# A Nanobody Against a Bacterial Dabb Family Protein: Substitutions at the Interface

The target was a bacterial Dabb family protein, and the sequence shown may be only one domain of it. The binder was a nanobody of 126 residues, numbered sequentially along the chain rather than by an antibody scheme.

Target sequence: MFIHNVYFWLAIGLDNEAIVAFEEGLESLCQSPPVKSGYYGTPADTHRDVVVNNYSYGMVLIFDDKAGQDAYQVGEVHQCFVAQHMSKWERVVVYDIQTQ

Starting nanobody: EVQLQASGGGLVQAGGSLRLSCAASGRASGEIYNAWFRQAPGKEREFVTAIAGNSEFKSYTDSVKGRFTISRDNAKNTVYLEMNSLKPEDTAVYYCATFVFDFNEEDIALRLKKYWGQGTQVTVSS

Here is the predicted structure of the unmutated complex.
Amino acid sequence: MFIHNVYFWLAIGLDNEAIVAFEEGLESLCQSPPVKSGYYGTPADTHRDVVVNNYSYGMVLIFDDKAGQDAYQVGEVHQCFVAQHMSKWERVVVYDIQTQ
Amino acid sequence: EVQLQASGGGLVQAGGSLRLSCAASGRASGEIYNAWFRQAPGKEREFVTAIAGNSEFKSYTDSVKGRFTISRDNAKNTVYLEMNSLKPEDTAVYYCATFVFDFNEEDIALRLKKYWGQGTQVTVSS
Repeated sequence: MFIHNVYFWLAIGLDNEAIVAFEEGLESLCQSPPVKSGYYGTPADTHRDVVVNNYSYGMVLIFDDKAGQDAYQVGEVHQCFVAQHMSKWERVVVYDIQTQ
Repeated sequence: EVQLQASGGGLVQAGGSLRLSCAASGRASGEIYNAWFRQAPGKEREFVTAIAGNSEFKSYTDSVKGRFTISRDNAKNTVYLEMNSLKPEDTAVYYCATFVFDFNEEDIALRLKKYWGQGTQVTVSS
């Protein structure tokens, strides 16, 4: 499997309507082909020194393989998401995992 | 650094057309998006359309699909917005923007650099 992990830090001062639209965008990514399973959320209530919990949203997309991720990257849903919501971001970190 | 100059706004009757221009100067490295946003009185700035730097991919907010077209002339370093079938609700200050995905070596992260033009007024009368 290929697991695409994305963490977003959003700009300060976004209104509720902008945040709702962003969450709807994340939901659309999670439901988009060729994503096998997708999840998004906010930092969990866990507090150890090793836990990074200062991001705004995390998203996990699971693909059968890297080819699925490559197709997702050029897909319309992903490109629309980036175009429509990138103005809301300050920082993005990505961790891609190839399962053993 | 990128500097943007938007122009082409004006007063037009409903059903009319306008073409906005956004001339860019300066340079940026990284993946680039060119976009148009608008801000009506008393409202927040909202997304209208964007074009990806190296592809033909274009995205439009639903309310302008089929009426507005974004395009880019690389020789002139200029982005255009063709606005047709204009409605009174299209009245706003229109801002062009350039977004650059830039890798930040210091924190090993992708940072979004945002460059905005000063805006051009579009007024659509009944």

Every structure and every binding effect described here was computed, not measured, and would need laboratory work to confirm it.

## The site and the starting interface

The modelled site on the target combined a helical face, a short loop and the edge of a strand. The helical part supplied E76, Q79, C80, V82, A83, Q84, M86, S87 and K88. W89 followed in a loop, and E90, R91, V92 and V93 lay in strands. Two further loop residues, A11 and D15, sat at the margin. The surface was therefore mixed: greasy around V82, A83, M86 and W89, polar at Q79 and Q84, and charged at E90 and R91.

In the starting nanobody, Y33 of CDR1 lay against target V82, A83 and M86. From CDR2, F57 covered E76, Q79 and C80, while S59 hydrogen-bonded to Q84. The framework also took part, with F37 against S87, F47 against A83 and Q84, and E44 uncomfortably near D15, which has the same charge.

CDR3 supplied the rest. F99 contacted M86 and S87, F101 reached V82, M86 and W89, and L112 rested on M86 and W89. D107 formed a salt bridge with R91, which also touched A109 and R111, the latter a like-charged neighbour. The backbone of L110 hydrogen-bonded to the backbone of V92. K114 paired with E90, contacted S87 and hydrogen-bonded to the backbone of S87 and W89.

Each design below was compared with the template, meaning the best design up to that point. The starting nanobody was the first template.

## D107Q

The first design replaced the CDR3 aspartate D107 with glutamine. The model rated it about as likely to bind as the template, which was kept. D107 had formed a salt bridge with target R91, whereas the uncharged Q107 made only slight contact with it. The ion pair was probably worth little in this setting, since losing it had no clear predicted cost.

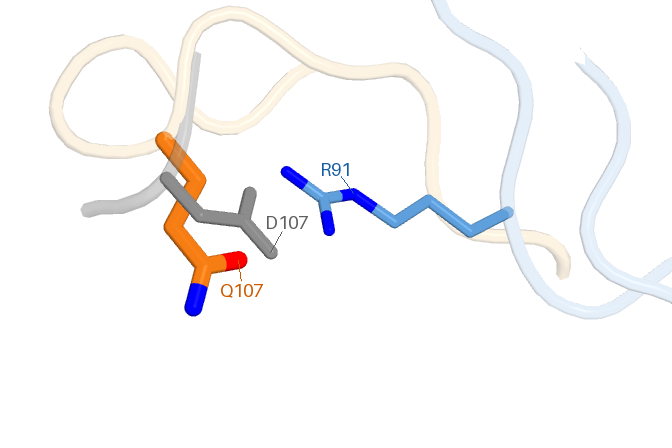
Close-up of D107Q beside target residue R91, with the old side chain in gray, the new one in orange and the target in blue. Only one of the repeated predictions is pictured each time, with dashes for its possible hydrogen bonds; some don't hold up in repeat predictions, and the text doesn't count them.

## Y33R, D107Y and R111V

This design combined Y33R in CDR1 with D107Y and R111V in CDR3. Its predicted affinity was level with the template's, so the template stayed in place. R33 kept contact with target V82 and M86 but not A83. Y107 lay against R91 in place of the salt bridge, and V111 left R91, where R111 had been a like-charged neighbour, for a marginal contact with E90. Elsewhere, S59 gave up its hydrogen bond to Q84 and touched C80, and F101 lost V82. Gains and losses may have offset one another, but the three effects cannot be separated.

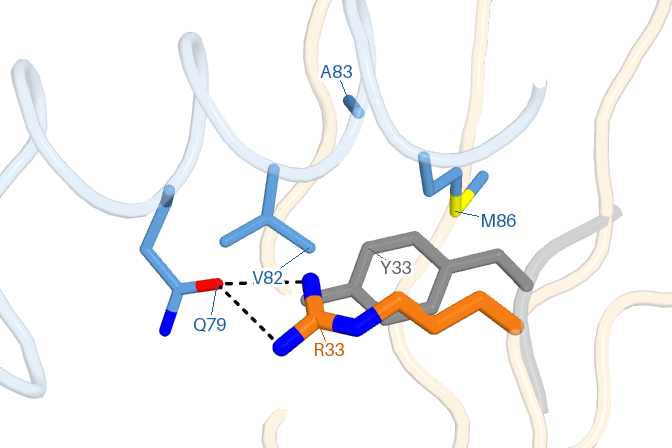
Close-up of Y33R with target residues Q79, V82, A83 and M86.

## Y33E

Here the CDR1 tyrosine Y33 became glutamate, alone. The design was less likely to bind, by the model, and was not carried forward. E33 still touched target A83 and M86, but its contact with V82 was gone, as was that of F101. New contacts from A50 to A83 and from S55 to Q79, the latter a hydrogen bond, did not make up the difference. A plausible reason is that a negatively charged side chain replaced an aromatic ring on a largely nonpolar patch.

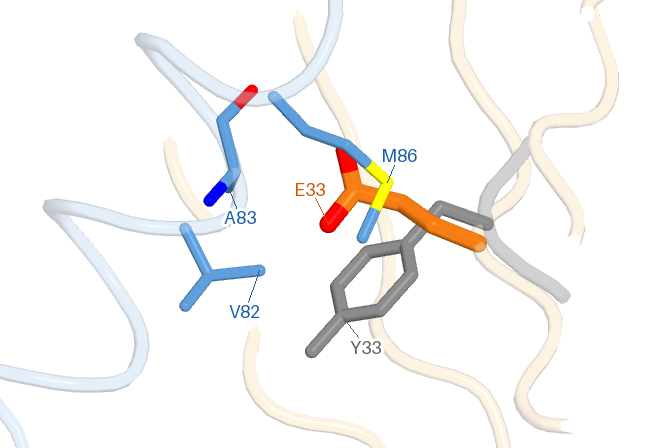
Close-up of Y33E with target residues V82, A83 and M86.

## F57Y

The CDR2 phenylalanine F57 was changed to tyrosine, which adds a single hydroxyl group. Predicted affinity fell, and the template was retained. The listed contacts did not change: both F57 and Y57 lay against target E76, Q79 and C80. The contacts therefore do not explain the loss, although the added polar group may have been poorly accommodated.

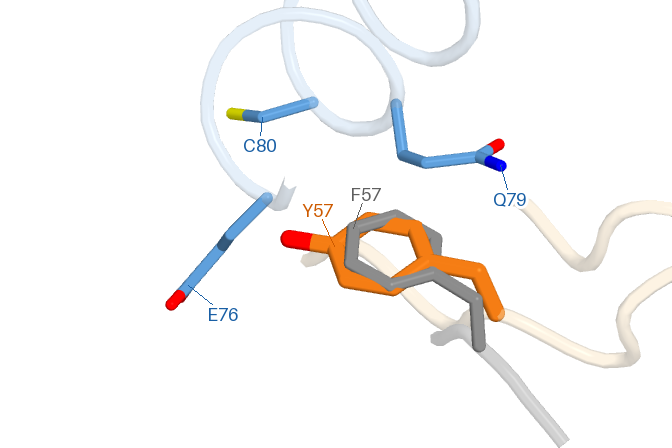
Close-up of F57Y with target residues E76, Q79 and C80.

## Y33G, F57Y and L112N

Three substitutions were made together: Y33G in CDR1, F57Y in CDR2 and L112N in CDR3. The model judged the design less likely to bind than the template, which remained unchanged. G33, with no side chain to speak of, had only a faint contact with target M86. Y57 kept E76 and Q79 but not C80. N112 gained hydrogen bonds, from its side chain to the backbone of M86 and W89 and from its own backbone to that of E90, and it lay against W89 and E90. S59 lost its bond to Q84, and F101 lost V82. F57Y had already lowered the prediction by itself; the shares of Y33G and L112N remain unknown.

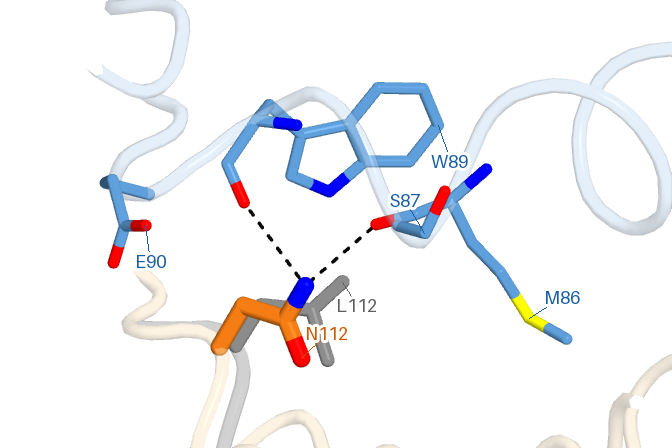
Close-up of L112N with target residues M86, S87, W89 and E90.

## S59L

In this design the CDR2 serine S59 became leucine. It came out less likely to bind, by the model, and the template stood. S59 had made a hydrogen bond to target Q84. L59 instead made nonpolar contact with C80, A83 and Q84, while neighbouring F47 lost its own contact with Q84. The larger greasy side chain touched more residues, yet this probably did not repay the lost polar interaction.

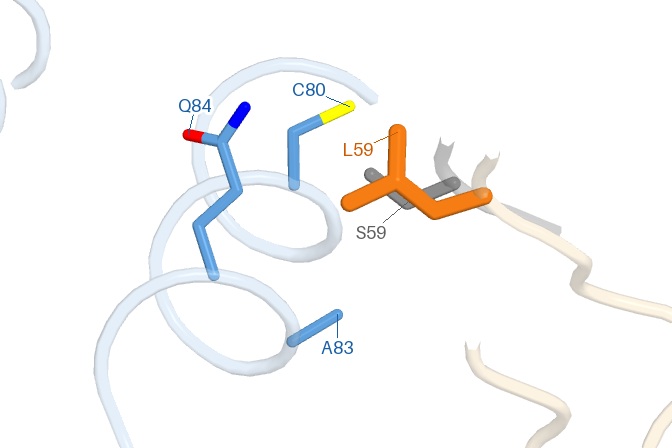
Close-up of S59L with target residues C80, A83 and Q84.

## K114L

The lysine K114, near the end of CDR3, was replaced by leucine. Predicted affinity was about the same, and the template was not replaced. K114 had paired with target E90, touched S87 and hydrogen-bonded to the backbone of S87 and W89. L114 had none of these interactions and lay against A83 and M86 in a different predicted pose. Because the whole binder had shifted, the result says little about the worth of K114 in the original arrangement.

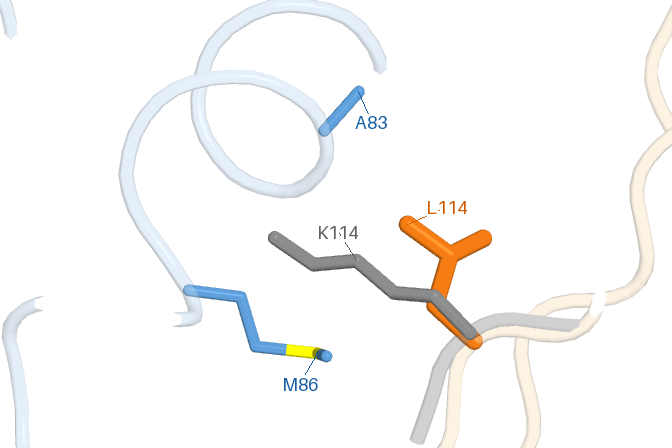
Close-up of K114L with target residues A83 and M86, the old binder laid onto the new pose.

## F99Y

The next design changed the CDR3 phenylalanine F99 to tyrosine. It was predicted to bind less well than the template and was set aside. F99 had sat against target M86 and S87. In the new model the binder adopted another pose, with Y99 against Q79 and V82. The extra hydroxyl may have suited the original position poorly, though the altered pose makes this a tentative reading.

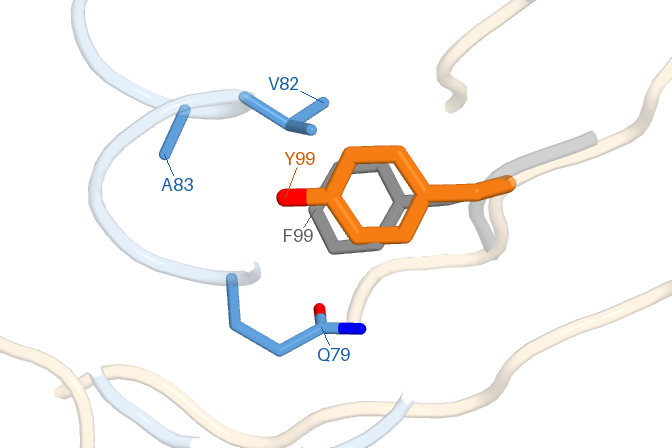
Close-up of F99Y with target residues Q79, V82 and A83, the old binder laid onto the new pose.

## S59V

S59 was substituted again, this time with valine. The model saw no real difference from the template, which was kept. V59 gave up the hydrogen bond to target Q84 and lay against C80, A83 and Q84, the same three residues that L59 had contacted. As valine is smaller than leucine, its modest bulk may have been easier to accommodate.

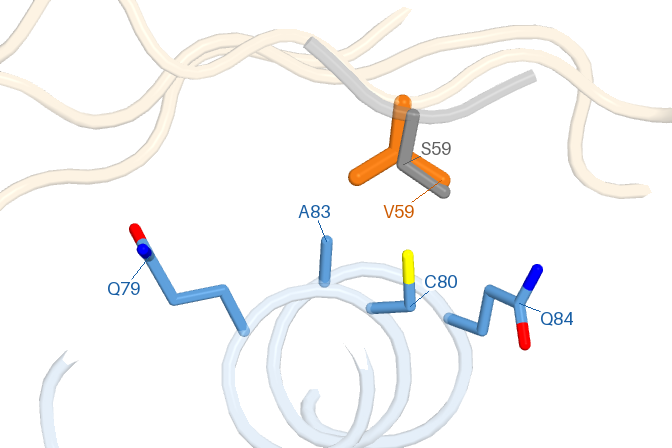
Close-up of S59V with target residues Q79, C80, A83 and Q84.

## F57W

At F57 in CDR2, tryptophan replaced phenylalanine. The result was a design less likely to bind, by the model, and the template was unchanged. F57 had covered target E76, Q79 and C80, but W57 kept only Q79. The larger ring system probably fitted this spot less well, giving fewer contacts despite its greater size.

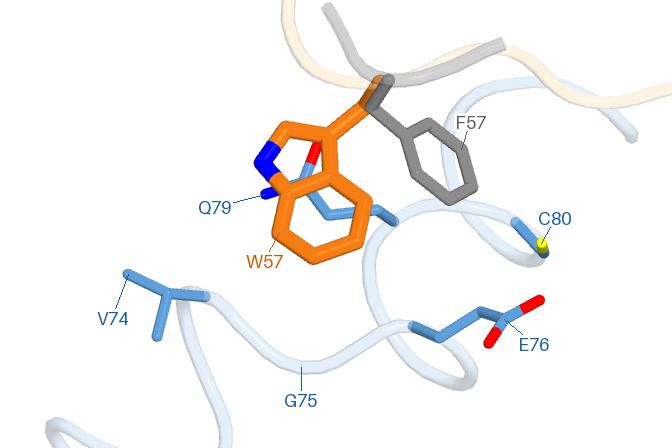
Close-up of F57W with target residues V74, G75, E76, Q79 and C80.

## S59I

Isoleucine was then placed at S59. Predicted affinity fell, and the substitution was not adopted. I59 touched target C80, A83 and Q84 without the hydrogen bond to Q84, just as V59 and L59 had done. The contacts alone do not separate the three, but isoleucine and leucine are both larger than valine, so size is a reasonable suspect.

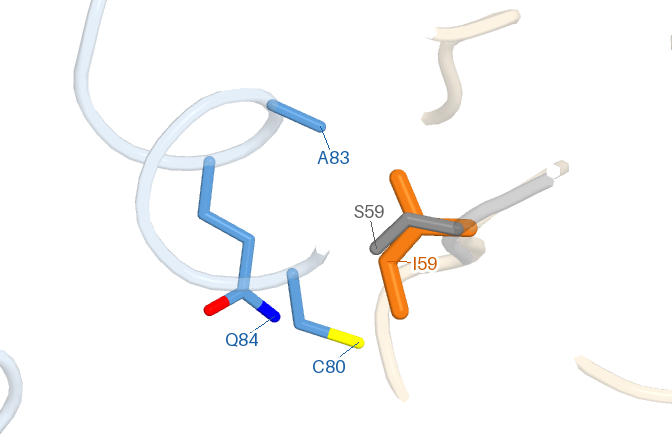
Close-up of S59I with target residues C80, A83 and Q84.

## R111I

This design exchanged the CDR3 arginine R111 for isoleucine. It was more likely to bind, by the model, and became the new template. R111 had touched target R91 while carrying the same positive charge. I111 kept the contact without the charge, so relief of repulsion is a likely contributor.

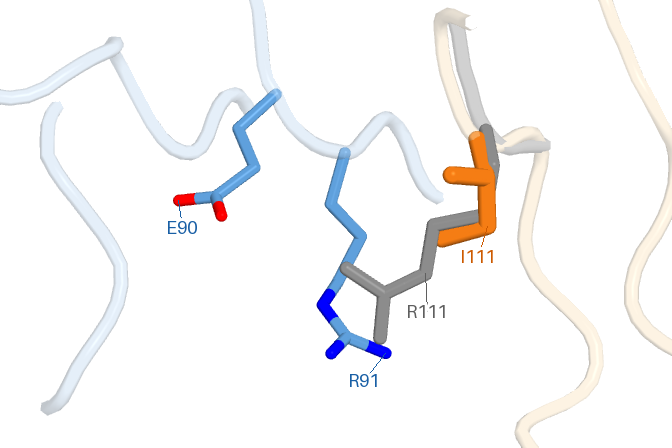
Close-up of R111I with target residues E90 and R91.

## A50I, F99Y and L110F

With I111 in place, A50I in CDR2 was combined with F99Y and L110F in CDR3. The design was far less likely to bind, by the model, and the template carrying R111I was retained. Before the change, A50 was only marginally in contact with target A83 and M86, F99 lay against M86 and S87, and the backbone of L110 bonded to that of V92. Afterwards the model could not place any of the three new residues with confidence, so their contacts cannot be compared. F99Y had been unfavourable alone, but the size of this drop cannot be assigned to any one substitution.

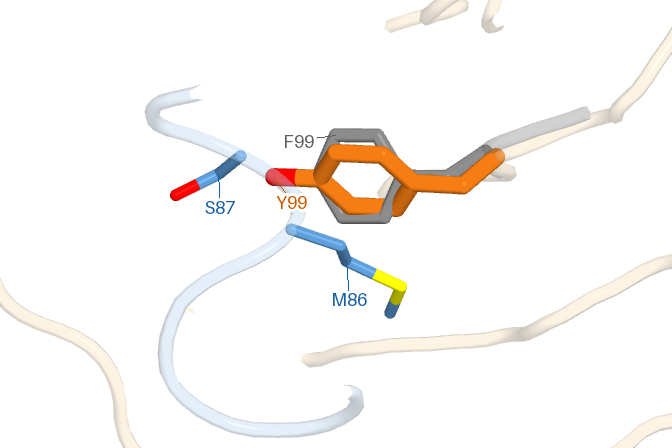
Close-up of F99Y with target residues M86 and S87, the variant laid onto the earlier design's pose.

## L110I

Only L110 in CDR3 was changed here, from leucine to isoleucine. Predicted affinity rose by a large margin, and the design became the template, now with both I110 and I111. The listed interaction was the same before and after: a backbone hydrogen bond to the backbone of target V92. The two side chains are also alike in size and polarity, so the contacts offer no explanation for so large a gain.

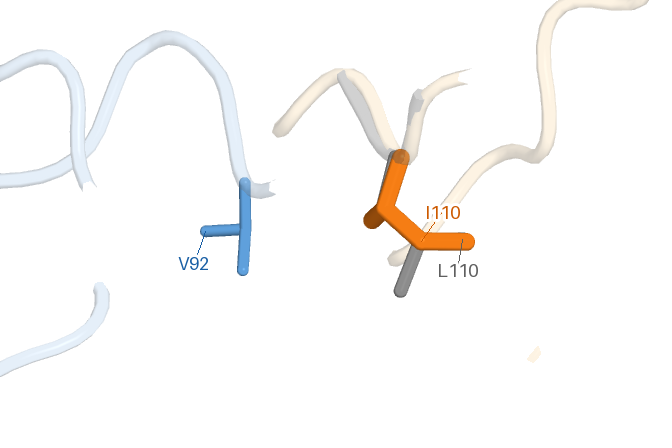
Close-up of L110I with target residue V92.

## F57Y, F101L and L112T

F57Y in CDR2 was joined by F101L and L112T in CDR3. The model rated the combination far less likely to bind, and the template was left as it was. Y57 again kept F57's contacts with target E76, Q79 and C80. L101 touched only M86, whereas F101 had also reached V82 and W89. In this template L112 lay against W89 and E90; T112 kept the backbone bond to E90 and gained a hydrogen bond to W89, but lost the nonpolar contact. The shrinkage at two greasy positions may have contributed, although only F57Y had been tested alone.

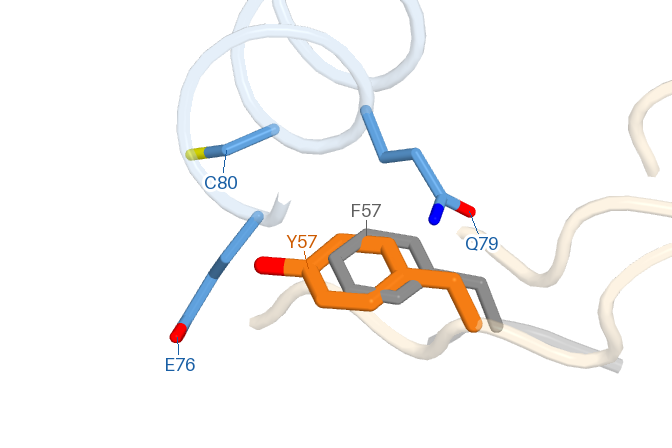
Close-up of F57Y with target residues E76, Q79 and C80.

## F103W, D107E and L112I

The last design brought together three CDR3 substitutions: F103W, D107E and L112I. It was more likely to bind than its template, by the model, and replaced it. Neither F103 nor W103 had a steady contact with the target. D107 had been only marginally in contact with target R91 in this template, while E107 formed a salt bridge with it, perhaps helped by its longer side chain. I112 kept L112's contacts with W89 and E90, including the backbone bond to E90. The new ion pair is the clearest change, but the gain belongs to the three together.

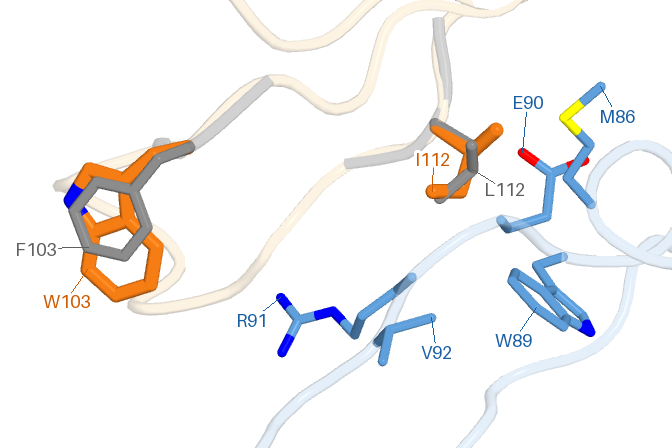
Close-up of L112I and F103W with target residues M86, W89, E90, R91 and V92.

## The final design

The best design overall was this last one, which carried F103W, D107E, L110I, R111I and L112I. It was predicted far more likely to bind than the starting nanobody, and its modelled interface was a confident one.

Final nanobody: EVQLQASGGGLVQAGGSLRLSCAASGRASGEIYNAWFRQAPGKEREFVTAIAGNSEFKSYTDSVKGRFTISRDNAKNTVYLEMNSLKPEDTAVYYCATFVFDWNEEEIAIIIKKYWGQGTQVTVSS

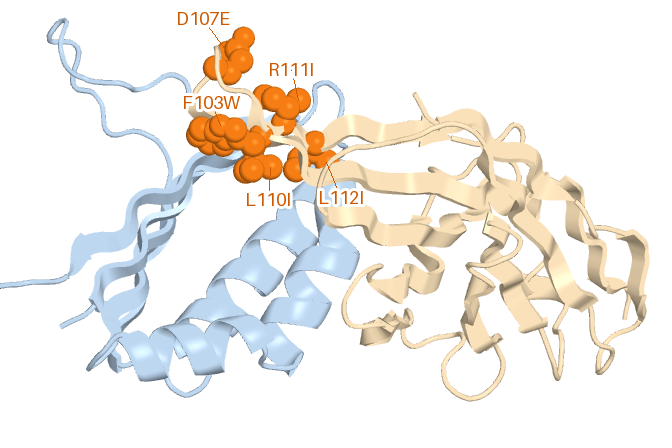
The whole final complex, with the target in pale blue, the binder in pale orange and the side chains that differ from the start as orange spheres.

## What this target wants from a binder

The predictions favour aromatic side chains over the helical face. At position 57, beside target E76, Q79 and C80, phenylalanine was preferred to both tyrosine and tryptophan. Phenylalanine also suited position 99, next to M86 and S87, where tyrosine was unfavourable alone. F101 spans V82, M86 and W89 and is best kept, though its loss was tested only in combination. At position 33, tyrosine is a sound choice and glutamate is to be avoided; arginine appeared only in a combination that came out level.

Position 59 favours something small. Serine, which can hydrogen-bond to Q84, and valine were about equal, while leucine and isoleucine were worse.

Along the strand edge, isoleucine was strongly favoured at 110, for reasons the contacts do not show, and also at 111, where it avoids placing a positive charge beside R91. An acidic residue at 107 can pair with R91, but glutamine there was no worse in the starting design, and the glutamate came with other changes. Isoleucine at 112 is compatible with the best prediction without being proven better than leucine. K114 makes several polar contacts near E90, yet its importance is unsettled, because its replacement shifted the pose.